Engineer: This site mixes oily patches with polar groups and clustered charges, so a binder has to cover the first without burying the others unpaired. The target is an HTH luxR-type domain-containing protein from Clostridia, and the binder is a 69-residue minibinder with two helices.

Target: MIWNYALEEIISGHADEGEQFVCVACGRCFEKGRIYELDGELFDAWGAVRQHVLREHGSMAEFLVDREPGVIGVTEVQRQILKLILEGKSDKEISAAAGIALSTVRNHRFNLREKEKQAKMFLALMGALERETKRGIGKSDTGSIEEVPASAAMVDARFNITDQETEKTLAAYLDENGAIRQFPARAKKKIIVMKEVIKNFKKDAVYTETEVNRILKRIYEEDYPSLRRALIEYGFMERTADGSVYRVRE

Starting binder: MSRYELAIQLFFLNNEKQNLKEEIMDLKEKIKTASPEKRKSLKAKLEDAKEELADTRESIRRVIAELRQ

This is the structural model for those sequences.
Amino acid sequence: MIWNYALEEIISGHADEGEQFVCVACGRCFEKGRIYELDGELFDAWGAVRQHVLREHGSMAEFLVDREPGVIGVTEVQRQILKLILEGKSDKEISAAAGIALSTVRNHRFNLREKEKQAKMFLALMGALERETKRGIGKSDTGSIEEVPASAAMVDARFNITDQETEKTLAAYLDENGAIRQFPARAKKKIIVMKEVIKNFKKDAVYTETEVNRILKRIYEEDYPSLRRALIEYGFMERTADGSVYRVRE
Amino acid sequence: MSRYELAIQLFFLNNEKQNLKEEIMDLKEKIKTASPEKRKSLKAKLEDAKEELADTRESIRRVIAELRQ
Repeated sequence: MIWNYALEEIISGHADEGEQFVCVACGRCFEKGRIYELDGELFDAWGAVRQHVLREHGSMAEFLVDREPGVIGVTEVQRQILKLILEGKSDKEISAAAGIALSTVRNHRFNLREKEKQAKMFLALMGALERETKRGIGKSDTGSIEEVPASAAMVDARFNITDQETEKTLAAYLDENGAIRQFPARAKKKIIVMKEVIKNFKKDAVYTETEVNRILKRIYEEDYPSLRRALIEYGFMERTADGSVYRVRE
Repeated sequence: MSRYELAIQLFFLNNEKQNLKEEIMDLKEKIKTASPEKRKSLKAKLEDAKEELADTRESIRRVIAELRQ
């Protein structure tokens, strides 16, 4: 999952894994010592992974801004603003395109900067806490030293979801056969629905994309590709970089 | 849940609360200038966002109460 990489690796789009570079967006590997041909040009592994990110993902900024709402944690309006900034649009052009006042665009820019500051302080807090627990808790503490859950499980744990909220959402968004009437727009409701959808897959099984599509078509024929993407991005399923193998993430 | 897991959950719930507050403000602004046809849909979205904000606030209260134990 992308959030297992270091911040600078996520920003650059690649990680050095010793014998290879890995694209952090899709997991494609580029072996050091192999020559790659892209668009008629030859690249070593480092050049190839960088070109791969540009060709397949545009840029890491474009890739990240296009993630599901629950992954990045900005409002839909803010996501639209960020996309327009990436396109080089002025505040005036953003105001017109998003249908909001110019002052509102500027307020969202301010709020995004505040969100960045809060996130930075949270990262610093978590890093400092990790150092302290390794020194004070691991050896001298009789409690568990494994405090952080597995990265994939974090997505559904973000939203203290009650049984009542689950029942209400499933009644609203699923029919009596477990098919999706309409895929929710909100991340919290998407997570609730996807927790039910994933039960259609065996935890120990491996699937092809065709097999995944067959199962998801029965659940949400109208737009099963969006459901499949969400299952991957929220960490309910994982896949190989070439999309040949899918499995339930535990 | 461990206290560490609760702290992480609280961080994300506070972010969701802020996002819902901002969404509500954006929806109120859009309603002021919307056509009658669009206004009905926007008002429904506004009520949904208000309900979700209330649910999120309750979730935050539960997490804080658990941390105090």

Analyst: Every structure and binding outcome here is a prediction from modeled complexes, not a measurement. The starting binder is our first baseline, and any residue numbered above 69 belongs to the target.

Engineer: Does the F11L, E22I mutant gain or lose affinity against the baseline?

Analyst: It loses predicted affinity. On helix 1, L11 still rests against target F122, as the phenylalanine does. E22 hydrogen-bonds to target Q78 and N111, whereas I22 touches T75 instead. A smaller side chain at 11 or the retreat from N111 could be responsible.

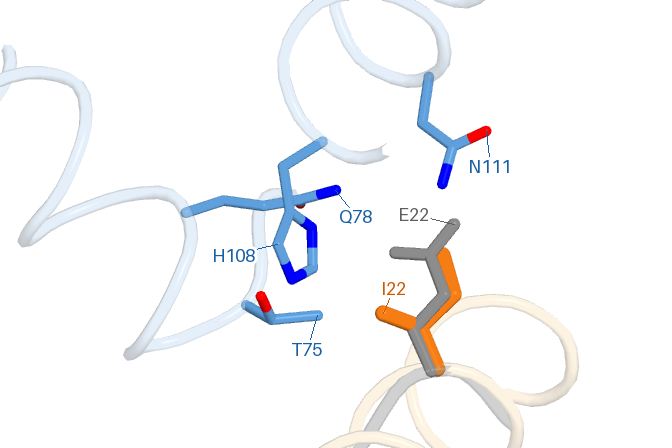
E22I beside target T75, Q78, H108 and N111, with the old side chain gray, the new one orange and target residues blue. Throughout, dashed lines are the polar contacts of just the one model drawn; a bond that most other predictions lack is treated as absent in the text.

Engineer: E5A with D26W: good idea or bad idea?

Analyst: Bad idea; predicted binding drops. Both are on helix 1, where E5 only grazes target P149 and alanine makes no lasting contact. W26 keeps the aspartate's contact with target V77 but loses its hydrogen bond to H108, which seems the likelier cost.

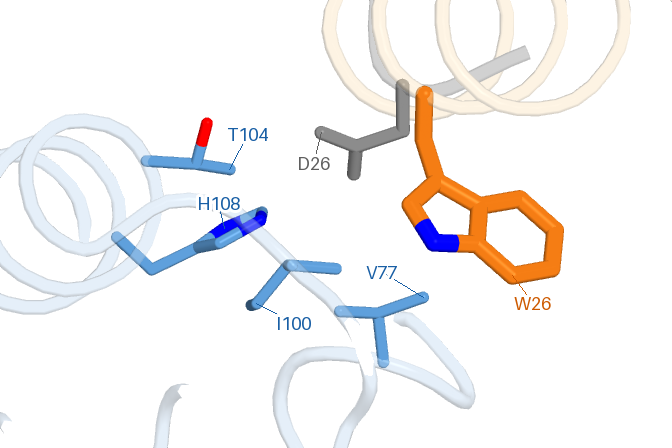
D26W with target V77, I100, T104 and H108.

Engineer: If we introduce E51Y and E52D, should we expect improvement?

Analyst: No, expect a large decline. On helix 2, Y51 replaces a salt bridge to target K168 with a hydrogen bond and packing. The shorter D52 bridges to R186 and K189 rather than K188. Losing the charge pair with K168 may hurt, though neither mutation is isolated.

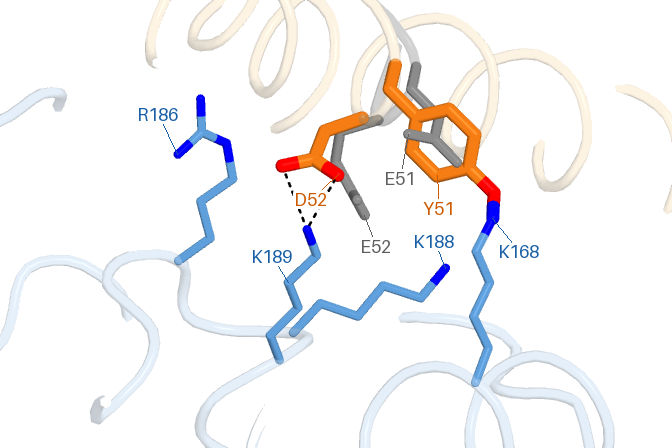
E51Y and E52D with target K168, R186, K188 and K189.

Engineer: True or false: F12V, N19V and E29R together would outperform the baseline.

Analyst: False, they are predicted to do far worse. The mutant has no reliable modeled placement, so its contacts are unknown. In the baseline, F12 lies against target R158, N19 hydrogen-bonds to K115 and the G73 backbone, and E29 to T104 and the A101 backbone. Changing such widely spaced helix 1 anchors together may remove too much support.

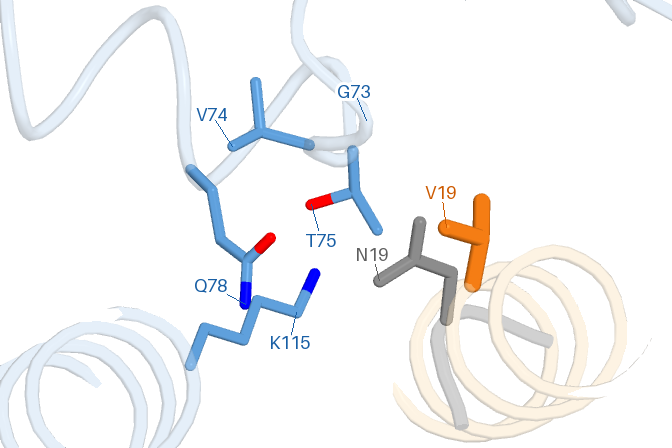
N19V with target G73, V74, T75, Q78 and K115.

Engineer: Is E22N with D26S deleterious to binding?

Analyst: Yes, severely so in the prediction. N22 keeps a hydrogen bond to target N111 but loses Q78, while S26 only brushes V77 and H108. Both side chains are shorter, and the middle of helix 1 probably loses its reach to the target.

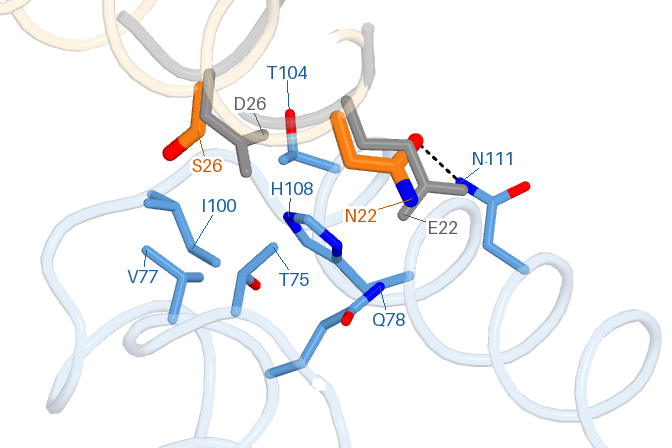
E22N and D26S with target T75, V77, Q78, I100, T104, H108 and N111.

Engineer: Should Y4V with A49W be avoided?

Analyst: Yes, modeled binding drops. Near the start of helix 1, Y4 covers target M126, L129 and V148, while valine just skims I145. On helix 2, W49 presses on R186, which alanine hardly reaches. New contacts form elsewhere, but binder D48 and E52 lose salt bridges to R186 and K188 respectively, and E29 loses its bond to T104. Uncovering M126 or disturbing the charge network could explain the decline.

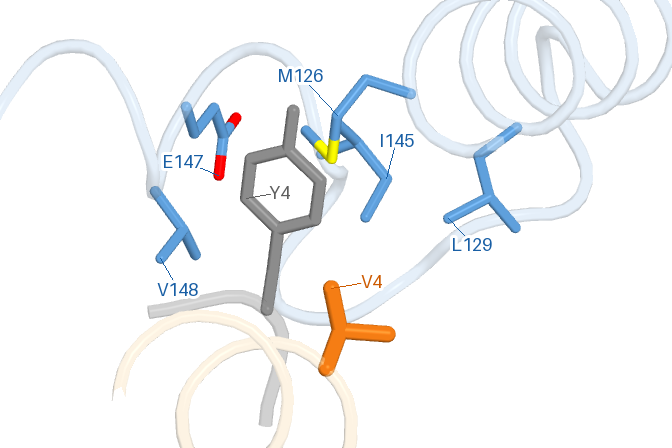
Y4V with target M126, L129, I145, E147 and V148.

Engineer: Does the E16F, S59Y mutant gain or lose affinity?

Analyst: It loses heavily in the prediction, and no trustworthy binding arrangement emerges. In the baseline, E16 on helix 1 touches target F159, and S59 on helix 2 hydrogen-bonds to the N160 backbone. Aromatic rings may be too bulky here, but that is conjecture.

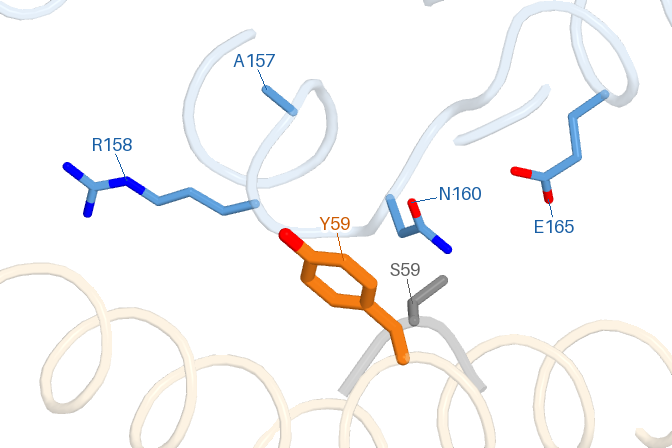
S59Y with target A157, R158, N160 and E165.

Engineer: Y4R with E22M: good idea or bad idea?

Analyst: Good idea, predicted affinity rises, and this becomes the baseline. R4 keeps contact with target M126, though not L129 or V148. M22 gives up the glutamate's hydrogen bonds and lies along H108 and N111, while binder F11 gains A119. Flexible, unbranched methionine may fit this polar surface without needing hydrogen bonds, although the credit could belong to either mutation.

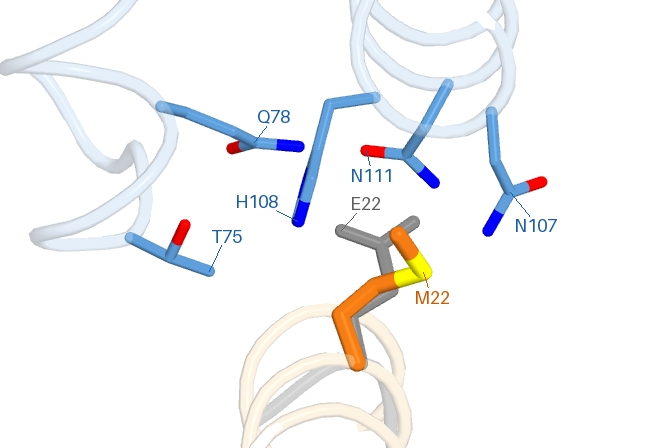
E22M with target T75, Q78, N107, H108 and N111.

Engineer: Should we expect L42Y and K45M to improve the binder?

Analyst: No, expect a decline. On helix 2, neither leucine nor tyrosine at 42 engages the target, and both residues at 45 merely graze R186. The contacts don't explain this loss.

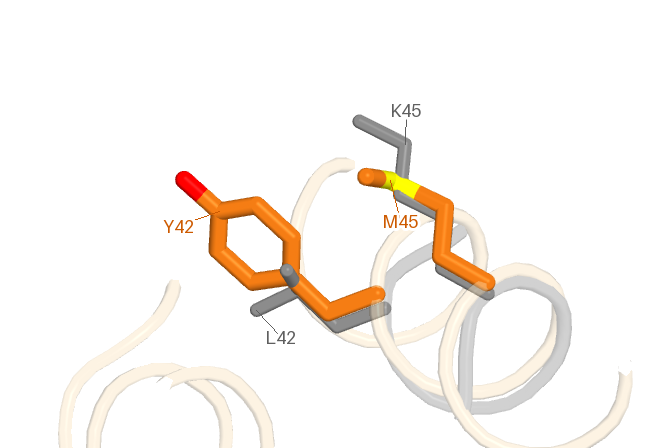
L42Y and K45M, with no target residue close enough to draw.

Engineer: True or false: A7L, Q18S and T33K together would outperform the baseline.

Analyst: True, they are predicted to, and all three carry forward. Along helix 1, L7 extends alanine's light touch on target F122 to M126 and L129. S18 hydrogen-bonds to N111, where glutamine has no lasting partner, and K33 newly brushes A101. The hydrogen bond and extra nonpolar coverage are both plausible contributors.

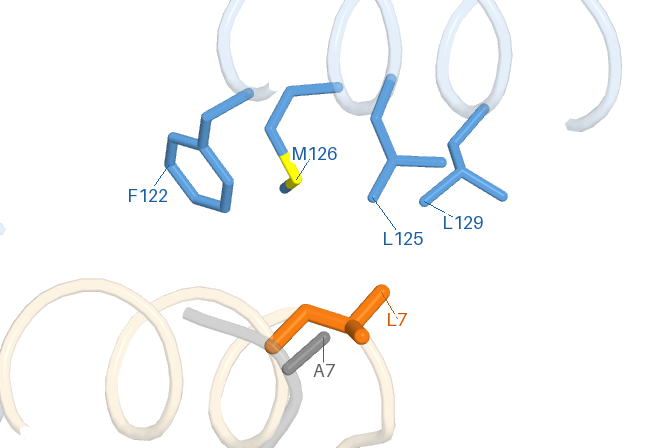
A7L with target F122, L125, M126 and L129.

Engineer: Is the combination of D26W, E52D and V63I deleterious?

Analyst: Yes, predicted binding falls sharply. W26 loses the bond to target H108 and holds nothing in its place. D52 again trades K188 for salt bridges to R186 and K189, and I63 on helix 2 has less contact with N160 than valine. Position 26 is a recurring suspect, though never changed alone.

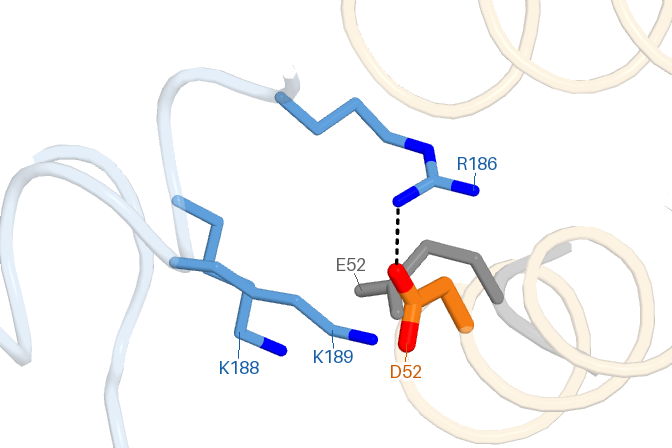
E52D with target R186, K188 and K189.

Engineer: Should L13I with D55S be avoided?

Analyst: Not necessarily; it's predicted to be neutral, so the baseline stays. On helix 1, I13 keeps target F159 and adds N160. On helix 2, S55 replaces a negative charge close to target E165 with hydrogen bonds to E165 and K188. That looks favorable, and the contacts don't explain why no gain follows.

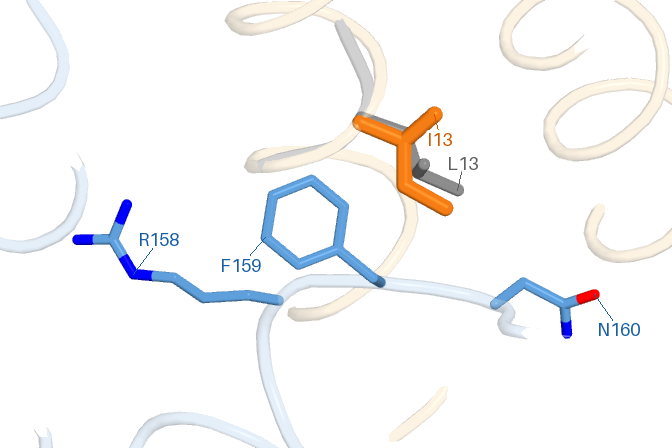
L13I with target R158, F159 and N160.

Engineer: Does the L20E, D26Y mutant gain or lose affinity?

Analyst: It loses a great deal of predicted affinity. On helix 1, E20 only skims target R186, like the leucine. Y26 touches V77 and I100 but drops the H108 hydrogen bond. Binder D48 also loses its salt bridges, and E52 switches from K188 to R186. The added nonpolar contact apparently fails to repay these losses.

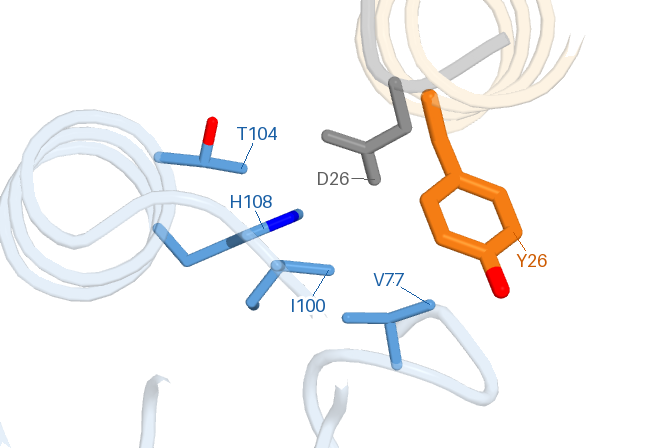
D26Y with target V77, I100, T104 and H108.

Engineer: I8V with Q9A: good idea or bad idea?

Analyst: Neither, really. Modeled binding holds steady, and the baseline stays. On helix 1, V8 keeps target F122 but loses M126. A9 gives up hydrogen bonds to N160 and the A157 and F159 backbone. Binder E29 gains bonds to A101 and T104, which may compensate, or the lost contacts may contribute little.

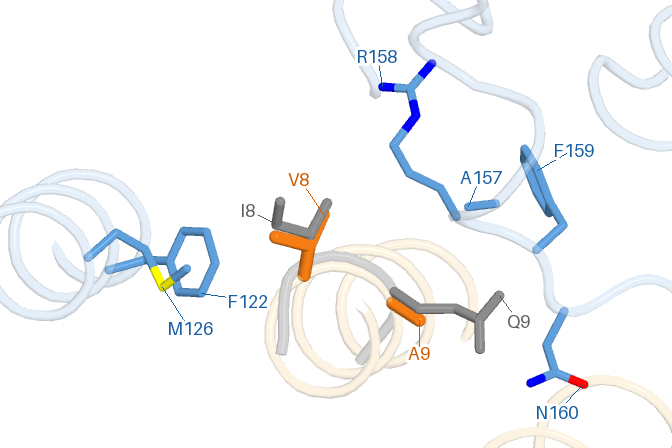
I8V and Q9A with target F122, M126, A157, R158, F159 and N160.

Engineer: If we introduce Q9R and R62N, should we expect improvement?

Analyst: No, expect no meaningful change, so neither is kept. R9 preserves the glutamine's bonds to target A157 and N160 but loses F159. On helix 2, N62 lacks the arginine's hydrogen bonds to N160. Binder L13 and V63 also lose contacts, perhaps offset as M25 settles against N107 and H108.

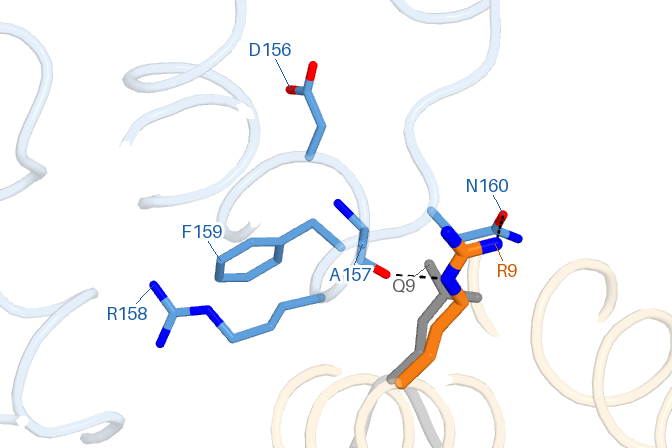
Q9R with target D156, A157, R158, F159 and N160.

Engineer: True or false: K30W with E52D would outperform the baseline.

Analyst: True, according to the prediction, and it becomes the baseline. K30 on helix 1 has no lasting target contact, whereas W30 covers V77 and I100 and hydrogen-bonds to the G99 backbone. An indole suits such a spot, offering a broad nonpolar face and an NH donor. D52 again pairs with R186 and K189 instead of K188, and binder N19, L20 and M25 gain packing. Since E52D also appears in mutants that decline, W30 is the likelier driver, though it isn't isolated.

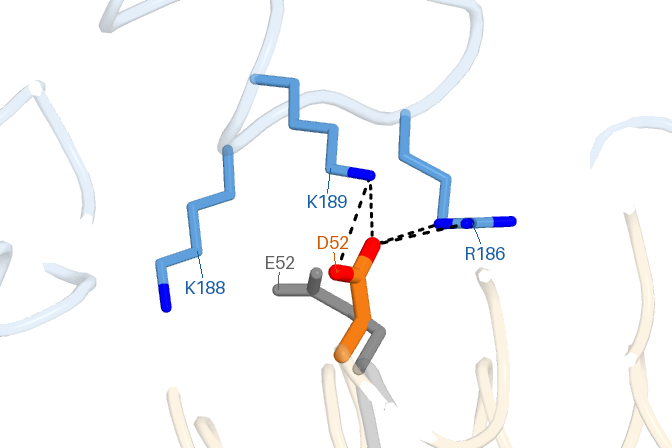
E52D with target R186, K188 and K189.

Engineer: Is L7I with E16Q deleterious?

Analyst: No, it is neutral in the prediction, and the baseline stays. Residue 7 shifts from target M126 to F122, remaining on the same oily patch. Q16 touches F159 just as glutamate does, suggesting that the charge there matters little.

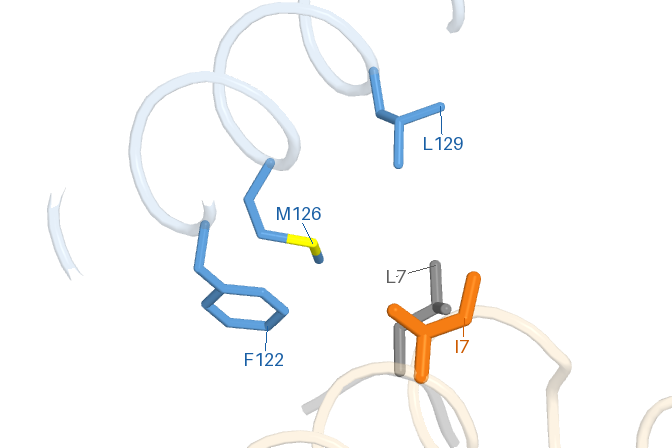
L7I with target F122, M126 and L129.

Engineer: Should M22F with E29Q be avoided?

Analyst: Yes, predicted binding drops. F22 touches target N107, H108 and N111, as methionine does, but neighboring binder M25 loses T104, N107 and H108. Q29 keeps the bond to T104 while losing I100 and A101. The rigid ring may displace M25, or the amide may suit the A101 backbone less well than a carboxylate.

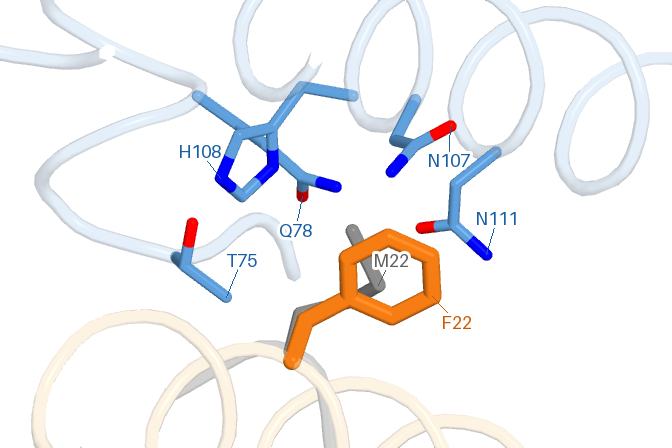
M22F with target T75, Q78, N107, H108 and N111.

Engineer: Which design comes out best overall?

Analyst: The one carrying Y4R, A7L, Q18S, E22M, K30W, T33K and E52D. It is predicted to bind far better than the start, with a confidently modeled interface.

Final binder: MSRRELLIQLFFLNNEKSNLKMEIMDLKEWIKKASPEKRKSLKAKLEDAKEDLADTRESIRRVIAELRQ

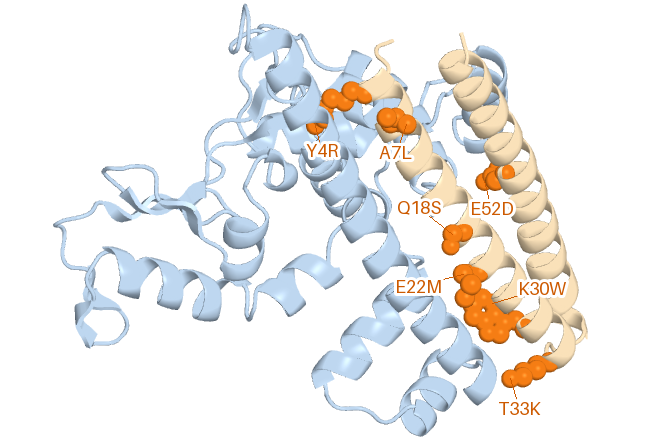
The whole final complex, with the target pale blue, the binder pale orange and side chains that differ from the start as orange spheres.

Engineer: What does this target want from a binder?

Analyst: The predictions favor a long helix 1 that matches each patch in turn, though the mutations come in groups, so individual roles remain inferences. At one end, nonpolar residues at binder 7, 8 and 11 cover target F122 and M126, with a long side chain at 4 also reaching M126. F12 lies against R158, and the amides of N15 and N19 bond to G73 and K115. Farther along, the favored set is a small hydroxyl at 18 for N111, flexible methionines at 22 and 25, carboxylates at 26 for H108 and at 29 for A101 and T104, and tryptophan at 30 over V77 and I100.

On helix 2, the predictions favor acids at 48, 51 and 52 facing target K168, R186 and K189. Positions 9, 13, 55 and 62 look more tolerant. They argue against replacing D26, since every mutant that does so declines, and suggest caution with isoleucine, asparagine or phenylalanine at 22, valine at 4, and aromatic rings at 16, 49, 51 or 59. Bulk seems most useful where it reaches uncovered nonpolar surface and leaves the neighboring polar pairs intact.